# A nanobody against a phage ABA sandwich domain-containing protein

The target is a phage ABA sandwich domain-containing protein from Paenibacillus sambharensis, or possibly one domain of it.

Target sequence: MEPGRELDALVAEKVLGWKQCSVEGTAKIAYGKPSDFRDHEPRVRIGDYSTDIAAAWEVVEKMRSNDYLLDIGNGSGAGYAAMFYNPNKTIFLIGPYTETAPDTICKAALLVMIKEDAE

Starting nanobody (VHH): EVQLVESGGGLVQPGGSLRLSCAASGRYDDTKRDGWYRQAPGKGRELVAGIFKDPDRAGYADSVKGRFTISRDNAKNTLYLQMNSLRPEDTAVYYCAFRNSWDFPISDDEKPYWGQGTLVTVSS

Predicted complex (target, then binder):
């Protein structure tokens, strides 16, 4: 999956716990409901988590609230690779190498949230 | 002087197994960020398995989790990678690295001690 609005909507749903997330129209605007919104409140724009490092920091903080610490590097010439690891676990997943840090941060968080749910 | 010798590569059929070894000599017997990297043609070196110390943890790329197992014998200063259920996409030159600081992936600017690598070819 490429960085962009579809990835952002998936992050909002699977990592941030948002509901009713979708990418709509030819303009590809992402909308969803934050987890603390009431039923009558409208959907709001989903952040640019996979393309903007300031927005991606919200993903980092969410993962930290679940006891997952970030390690990220860009030293091998293959791009950025992030991982979220829990100090109380003996196995962790290494995120994919990507050209930008927001991309791998989002994908590494999704690996944890999806794979942890499947186990 | 520090020397790294990777070994155990070879040609195997899909579904086969190989065990890679990386023997280090010199001053790297206390490293805390050890790992196996691979480099396919036209790509950079990517970490596929890593071991943290204090406490011991193992990390894996999603594409190899459940198939590869990293381990270290501290008495022999040797890092291992057991590779099972090999696939054609695992074809690469495999490199080990022993590091004292965690900077993932490891930077070439930190004088990484790479050996020549060991070639793994997975093909019919």
């Amino acid at each position: 999956m490429e960085p962009g609005r579809e990835l952002d909507a998936l992050v909002a749903e699977k990592v941030l716990g948002w509901k009713q997330c979708s990418v709509e129209g030819t303009a590809k605007i992402a909308y969803g409901k934050p987890s603390d919104f009431r039923d009558h409140e409208p959907r709001v724009r989903i952040g640019d988590y996979s393309t903007d490092i300031a927005a991606a920091w919200e993903v980092v903080e969410k993962m930290r609230s679940n006891d997952y610490l970030l390690d990220i590097g860009n030293g091998s010439g293959a791009g950025y690779a992030a991982m979220f690891y829990n100090p109380n676990k003996t196995i962790f997943l290494i995120g994919p190498y990507t050209e930008t840090a927001p991309d791998t941060i989002c994908k590494a968080a999704l690996l944890v949230m999806i794979k942890e749910d499947a186990e | 002087e520090v020397q790294l010798v990777e070994s155990g590569g070879g040609l195997v059929q899909p579904g086969g197994s190989l065990r890679l070894s990386c023997a280090a000599s010199g001053r790297y017997d206390d490293t805390k960020r050890d790992g196996w990297y691979r480099q396919a043609p036209g790509k950079g070196r990517e970490l596929v398995a890593g071991i943290f110390k204090d406490p011991d943890r193992a990390g894996y790329a999603d594409s190899v989790k459940g198939r590869f197992t990293i381990s270290r014998d501290n008495a022999k200063n040797t890092l291992y990678l057991q590779m099972n259920s090999l696939r054609p996409e695992d074809t690469a030159v495999y490199y080990c690295a022993f590091r004292n600081s965690w900077d993932f992936p490891i930077s070439d600017d930190e004088k990484p001690y790479w050996g020549q690598g060991t070639l793994v070819t997975v093909s019919s």

## The site

All structures and binding outcomes here are computational predictions, not measured results. Residues are numbered sequentially along each chain, without an antibody numbering scheme.

The target presents a strand containing Ile91, Phe92 and Leu93, with Met83 and Tyr85 nearby and a glycine-rich loop around Ser76. In the starting design, binder Ala58 and Tyr60 form backbone hydrogen bonds along target Thr90, Phe92 and Ile94. Binder Phe52 rests on target Met83, Tyr85 and Phe92, and binder Trp102 reaches target Asp71. Framework residues meet target Ser76 and Tyr97 and the helix bearing Lys115.

Each mutant is built on and compared with the template, meaning the best design so far. Edits always name binder residues.

## The glycine-rich loop and the aromatic patch

The first mutant changes Pro105 to Ile in CDR3 and is strongly disfavored by the calculation. The proline only grazes target Gly75 and Ser76, and the mutant cannot be placed reliably on the target. So light a contact does not explain the result, though proline may help hold the loop in shape.

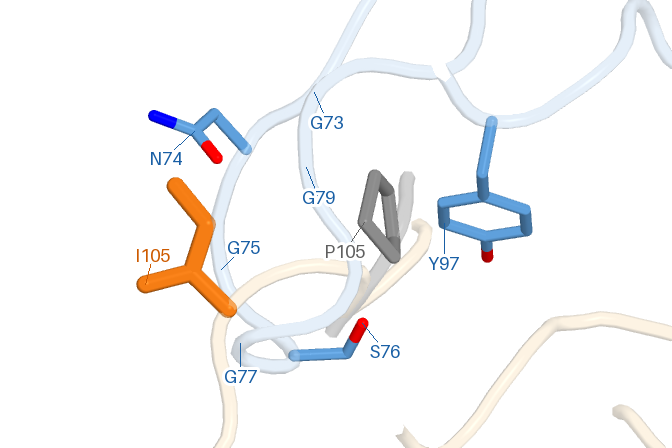
Pro105 to Ile, overlaid on the template's pose near target Gly75 and Ser76, with the old side chain gray, the new one orange and target residues blue. Only one of the repeated predictions is pictured each time, with dashes for its possible hydrogen bonds; the discussion ignores those that don't recur across predictions.

Phe52 to Met, in CDR2, is disfavored. Methionine keeps the ring's contacts with target Tyr85 and Phe92 but misses Met83. Hydrogen bonds also disappear between binder Arg45 and target Ser76, and between binder Trp102 and target Asp71. In this template, the edit seems to unsettle the wider interface.

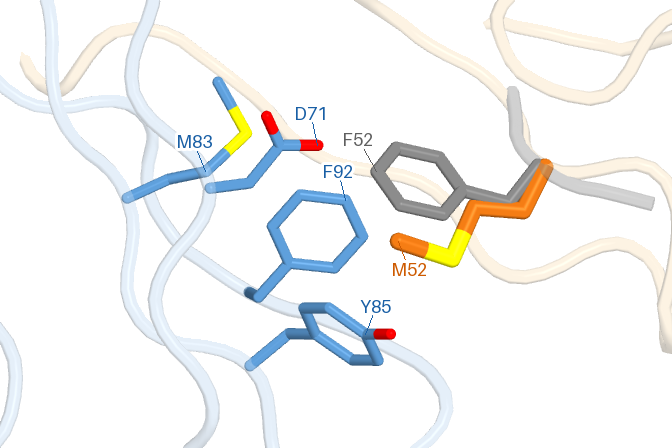
Phe52 to Met beside target Asp71, Met83, Tyr85 and Phe92.

## CDR2 along the target strand

Combining Gly59 to Pro with Pro105 to Ile gives a mutant that the calculation strongly disfavors. Gly59 lies between the strand-pairing binder residues 58 and 60, brushing target Phe92 and Ile94. No dependable complex emerges. Proline could distort the pairing, but the CDR3 edit has this effect alone, so the contribution of position 59 is unknown.

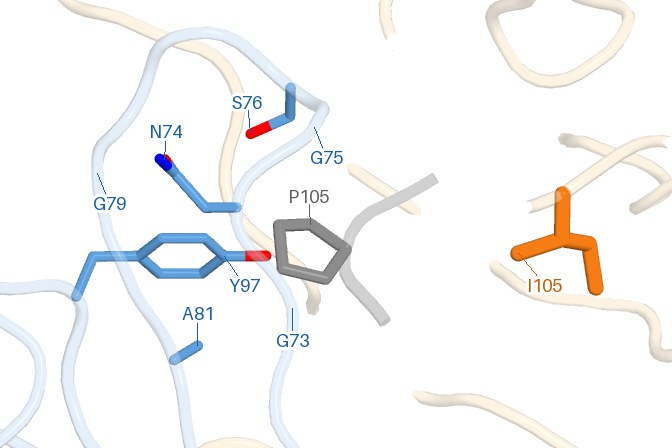
Pro105 to Ile from the double mutant, overlaid on the template's pose near target Gly75, Ser76 and Tyr97.

On its own, Gly59 to Ser is heavily disfavored. Even this small side chain leaves the model without a trustworthy binding mode. Glycine probably lets the binder's backbone lie close to target Phe92 and Ile94, or allows a conformation that other residues adopt less easily.

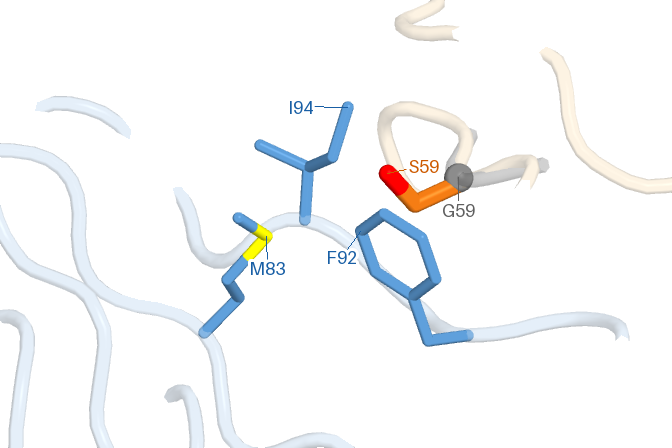
Gly59 to Ser, overlaid on the template's pose near target Met83, Phe92 and Ile94.

The next mutant pairs Arg57 to Leu with Asp108 to Glu, and the calculation favors it. Arginine hydrogen-bonds to the backbone of target Pro87 and lies against Pro87, Thr90 and Phe92. Leucine gives up Pro87, keeps Thr90 and Phe92, and adds Tyr85 and Lys89, while binder Pro55 moves against target Pro87. A compact hydrophobic side chain plausibly suits this partly aromatic surface. Position 108, in CDR3, has no consistent target contact before or after, so leucine is the likelier cause, although neither edit is tested alone. Both enter the template.

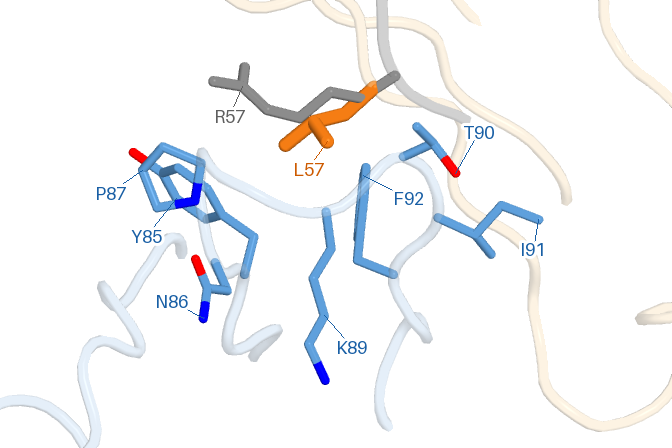
Arg57 to Leu among target Tyr85, Pro87, Lys89, Thr90 and Phe92.

Ala58 to Trp is favored by the calculation and is carried forward. The backbone hydrogen bonds to target Thr90 and Phe92 persist, and tryptophan adds contact with Thr90. The likely benefit is extra buried surface on top of an intact strand pairing.

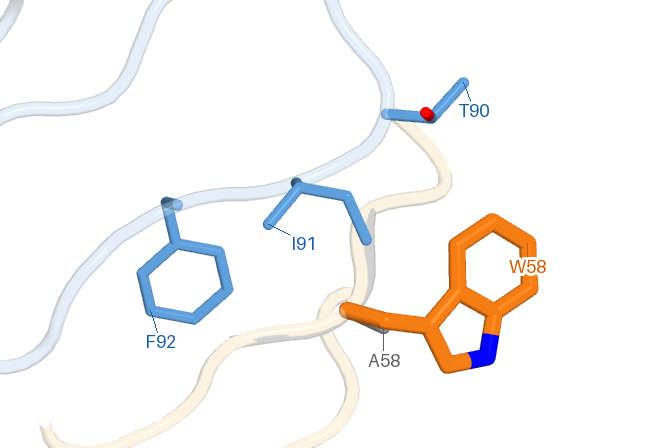
Ala58 to Trp alongside target Thr90, Ile91 and Phe92.

With Gly59 to Phe, the mutant is strongly disfavored. A ring might seem a good partner for target Phe92 and Ile94, which glycine scarcely meets, yet the model finds no convincing arrangement. Sparse contact need not mean spare room.

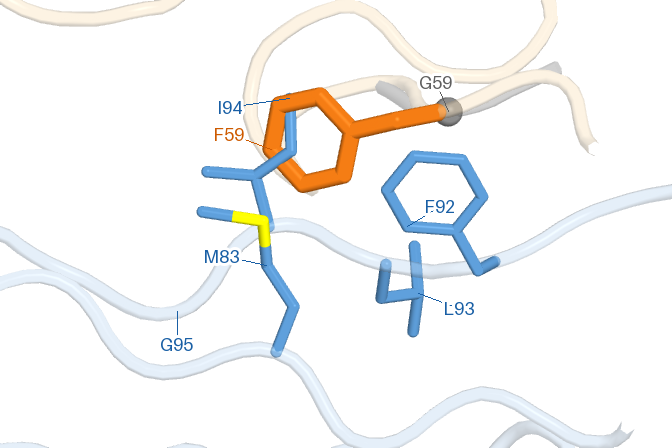
Gly59 to Phe, overlaid on the template's pose near target Met83, Phe92 and Ile94.

The calculation also heavily disfavors Gly59 to Met. Methionine is hydrophobic and more flexible than phenylalanine, but the complex again becomes uncertain. Flexibility apparently cannot make up for adding a side chain next to target Phe92 and Ile94.

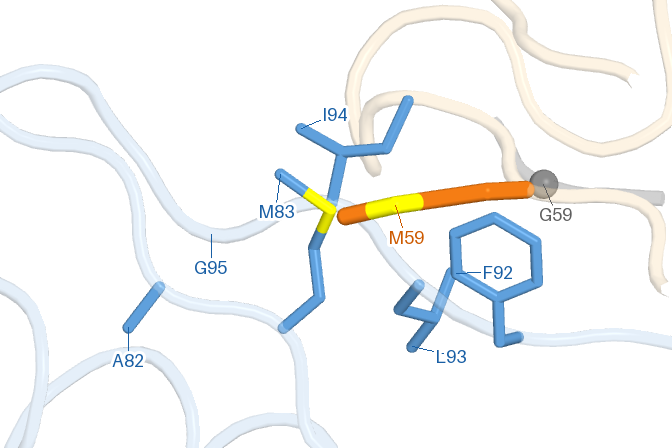
Gly59 to Met, overlaid on the template's pose near target Met83, Phe92, Leu93 and Ile94.

## Around target Pro87, Ile94 and Asp71

Pro55 to Leu leaves the calculation essentially indifferent, and the template keeps proline. This CDR2 residue trades contact with target Pro87 for contact with Tyr85. The two nonpolar contacts seem to be of similar worth.

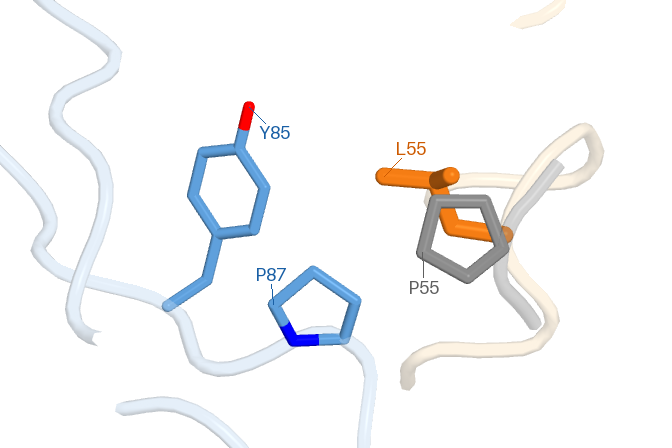
Pro55 to Leu beside target Tyr85 and Pro87.

Gly59 to Glu is strongly disfavored by the calculation. Glycine's light contact with target Phe92 and Ile94 gives way to an unreliable placement of the binder. Burying a charge here would be costly, but neutral replacements fare similarly, so crowding or backbone geometry is the more general explanation.

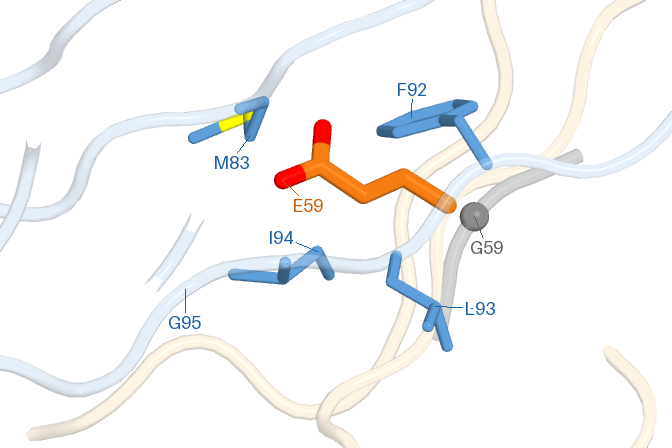
Gly59 to Glu, overlaid on the template's pose near target Met83, Phe92 and Ile94.

In CDR1, Arg33 to Pro is heavily disfavored. The template's arginine forms a salt bridge with target Asp71, and the mutant yields no credible complex. Proline both removes the charge and constrains the backbone, and either could be responsible.

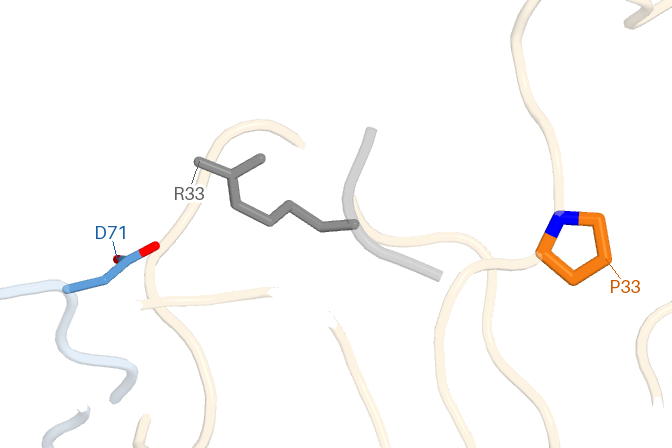
Arg33 to Pro, overlaid on the template's pose near target Asp71.

## The aromatic patch and its neighboring strand

Phe52 to Met, now made on the template carrying Leu57, Trp58 and Glu108, is favored by the calculation and is kept. Here phenylalanine touches target Asp71, Tyr85 and Phe92, and methionine retains only the two aromatics. Unlike before, there is no Met83 contact to give up, and the hydrogen bonds elsewhere are not lost. That may explain why the edit is no longer costly, though the contacts do not show why it helps.

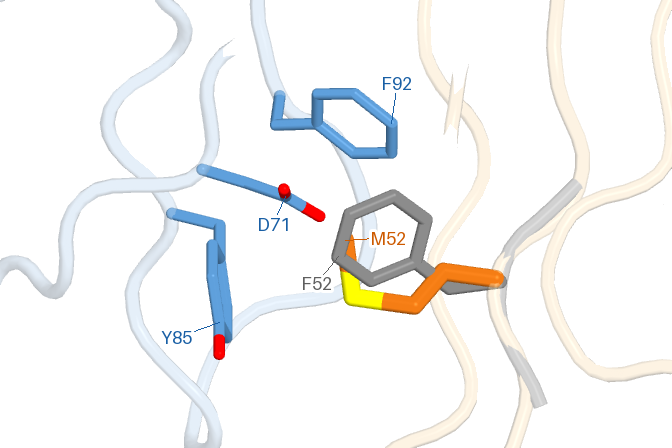
Phe52 to Met on the updated template, beside target Asp71, Tyr85 and Phe92.

The calculation strongly disfavors Trp58 to Lys. Backbone pairing with target Thr90 and Phe92 survives, but the side-chain contact shifts from Thr90 to Ile91. Binder Pro55 also loses target Tyr85 and Pro87, and binder Glu46 loses target Ala78. The broad ring may help seat the binder in a way that a flexible, charged chain cannot.

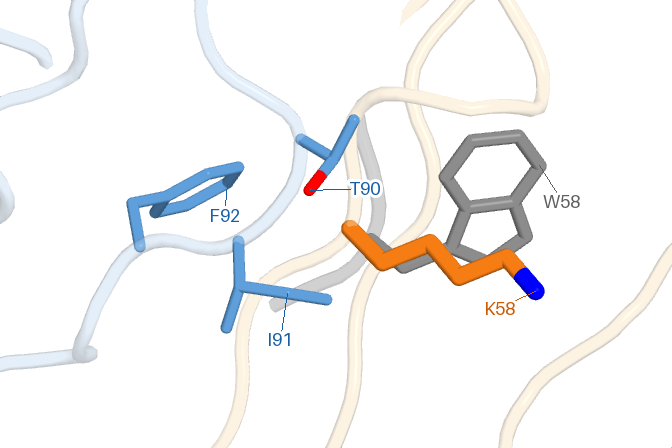
Trp58 to Lys alongside target Thr90, Ile91 and Phe92.

Leu57 to Thr together with Gly59 to Ile is heavily disfavored. The shorter threonine keeps target Thr90 and Phe92 but not Tyr85 or Lys89, while isoleucine reaches target Met83 and Ile94. Binder Met52 loses target Phe92, and binder Pro55 loses target Tyr85 and Pro87. Isoleucine may wedge CDR2 away from the surface, but the effects of the two edits cannot be separated.

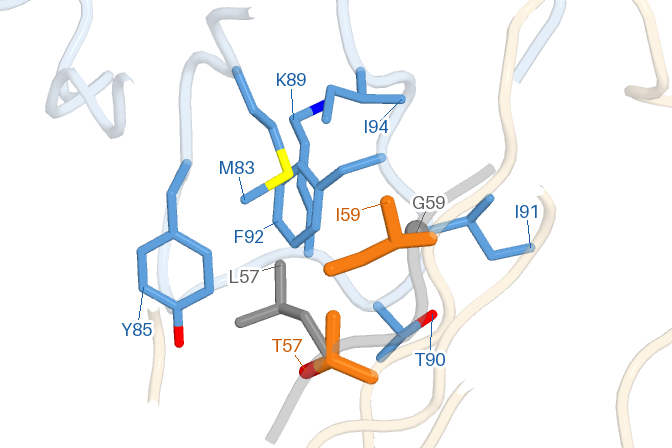
Leu57 to Thr and Gly59 to Ile among target Met83, Tyr85, Lys89, Thr90, Phe92 and Ile94.

## CDR3 at the glycine-rich loop

Pro105 to Ile, made on the current template, is neither favored nor disfavored by the calculation and is not kept. Proline now has no consistent target contact, and isoleucine gains one with target Gly75. The same edit is very costly in the starting design, so the revised interface may depend less on this proline.

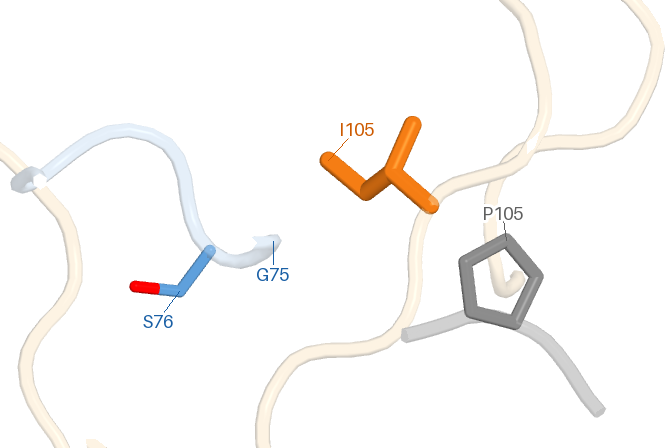
Pro105 to Ile near target Gly75 and Ser76, with the template overlaid on the mutant's pose.

## The resulting complex

The best design carries Phe52 to Met, Arg57 to Leu, Ala58 to Trp and Asp108 to Glu. The calculation strongly favors it over the start and models its interface with confidence.

Final sequence: EVQLVESGGGLVQPGGSLRLSCAASGRYDDTKRDGWYRQAPGKGRELVAGIMKDPDLWGYADSVKGRFTISRDNAKNTLYLQMNSLRPEDTAVYYCAFRNSWDFPISEDEKPYWGQGTLVTVSS

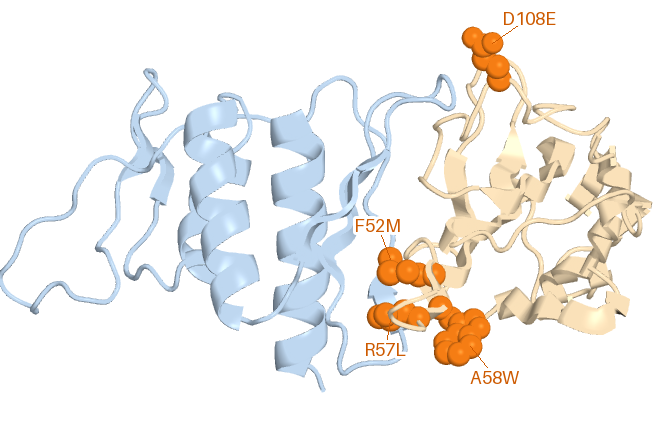
The whole final complex, with the target pale blue, the binder pale orange and the side chains that differ from the start as orange spheres.

## What the target wants

The predictions favor a binder whose residues 58 and 60 pair backbone to backbone with target Thr90, Phe92 and Ile94. Between them, they favor glycine at 59: small polar, large hydrophobic and acidic replacements all fare much worse. At 58, tryptophan's broad ring is preferred to alanine or lysine.

Target Tyr85, Pro87 and Phe92 appear to suit hydrophobic partners: leucine at binder position 57, proline or leucine at 55, and methionine at 52. Methionine is preferred only after the other edits are in place, and Pro105 is safest left alone in the starting background.

The modelled interface also relies on polar contacts. Binder Arg33 and Trp102 engage target Asp71, binder Asp103 hydrogen-bonds to target Tyr97, and binder Asp62 forms a salt bridge with target Lys115. Framework residues 45 to 47 cover target Ser76, Ala78, Ile94 and Tyr97. Of these binder positions, only 33 is probed by an edit.

Above all, the predictions favor avoiding any side chain at 59, lysine at 58 and proline in place of Arg33.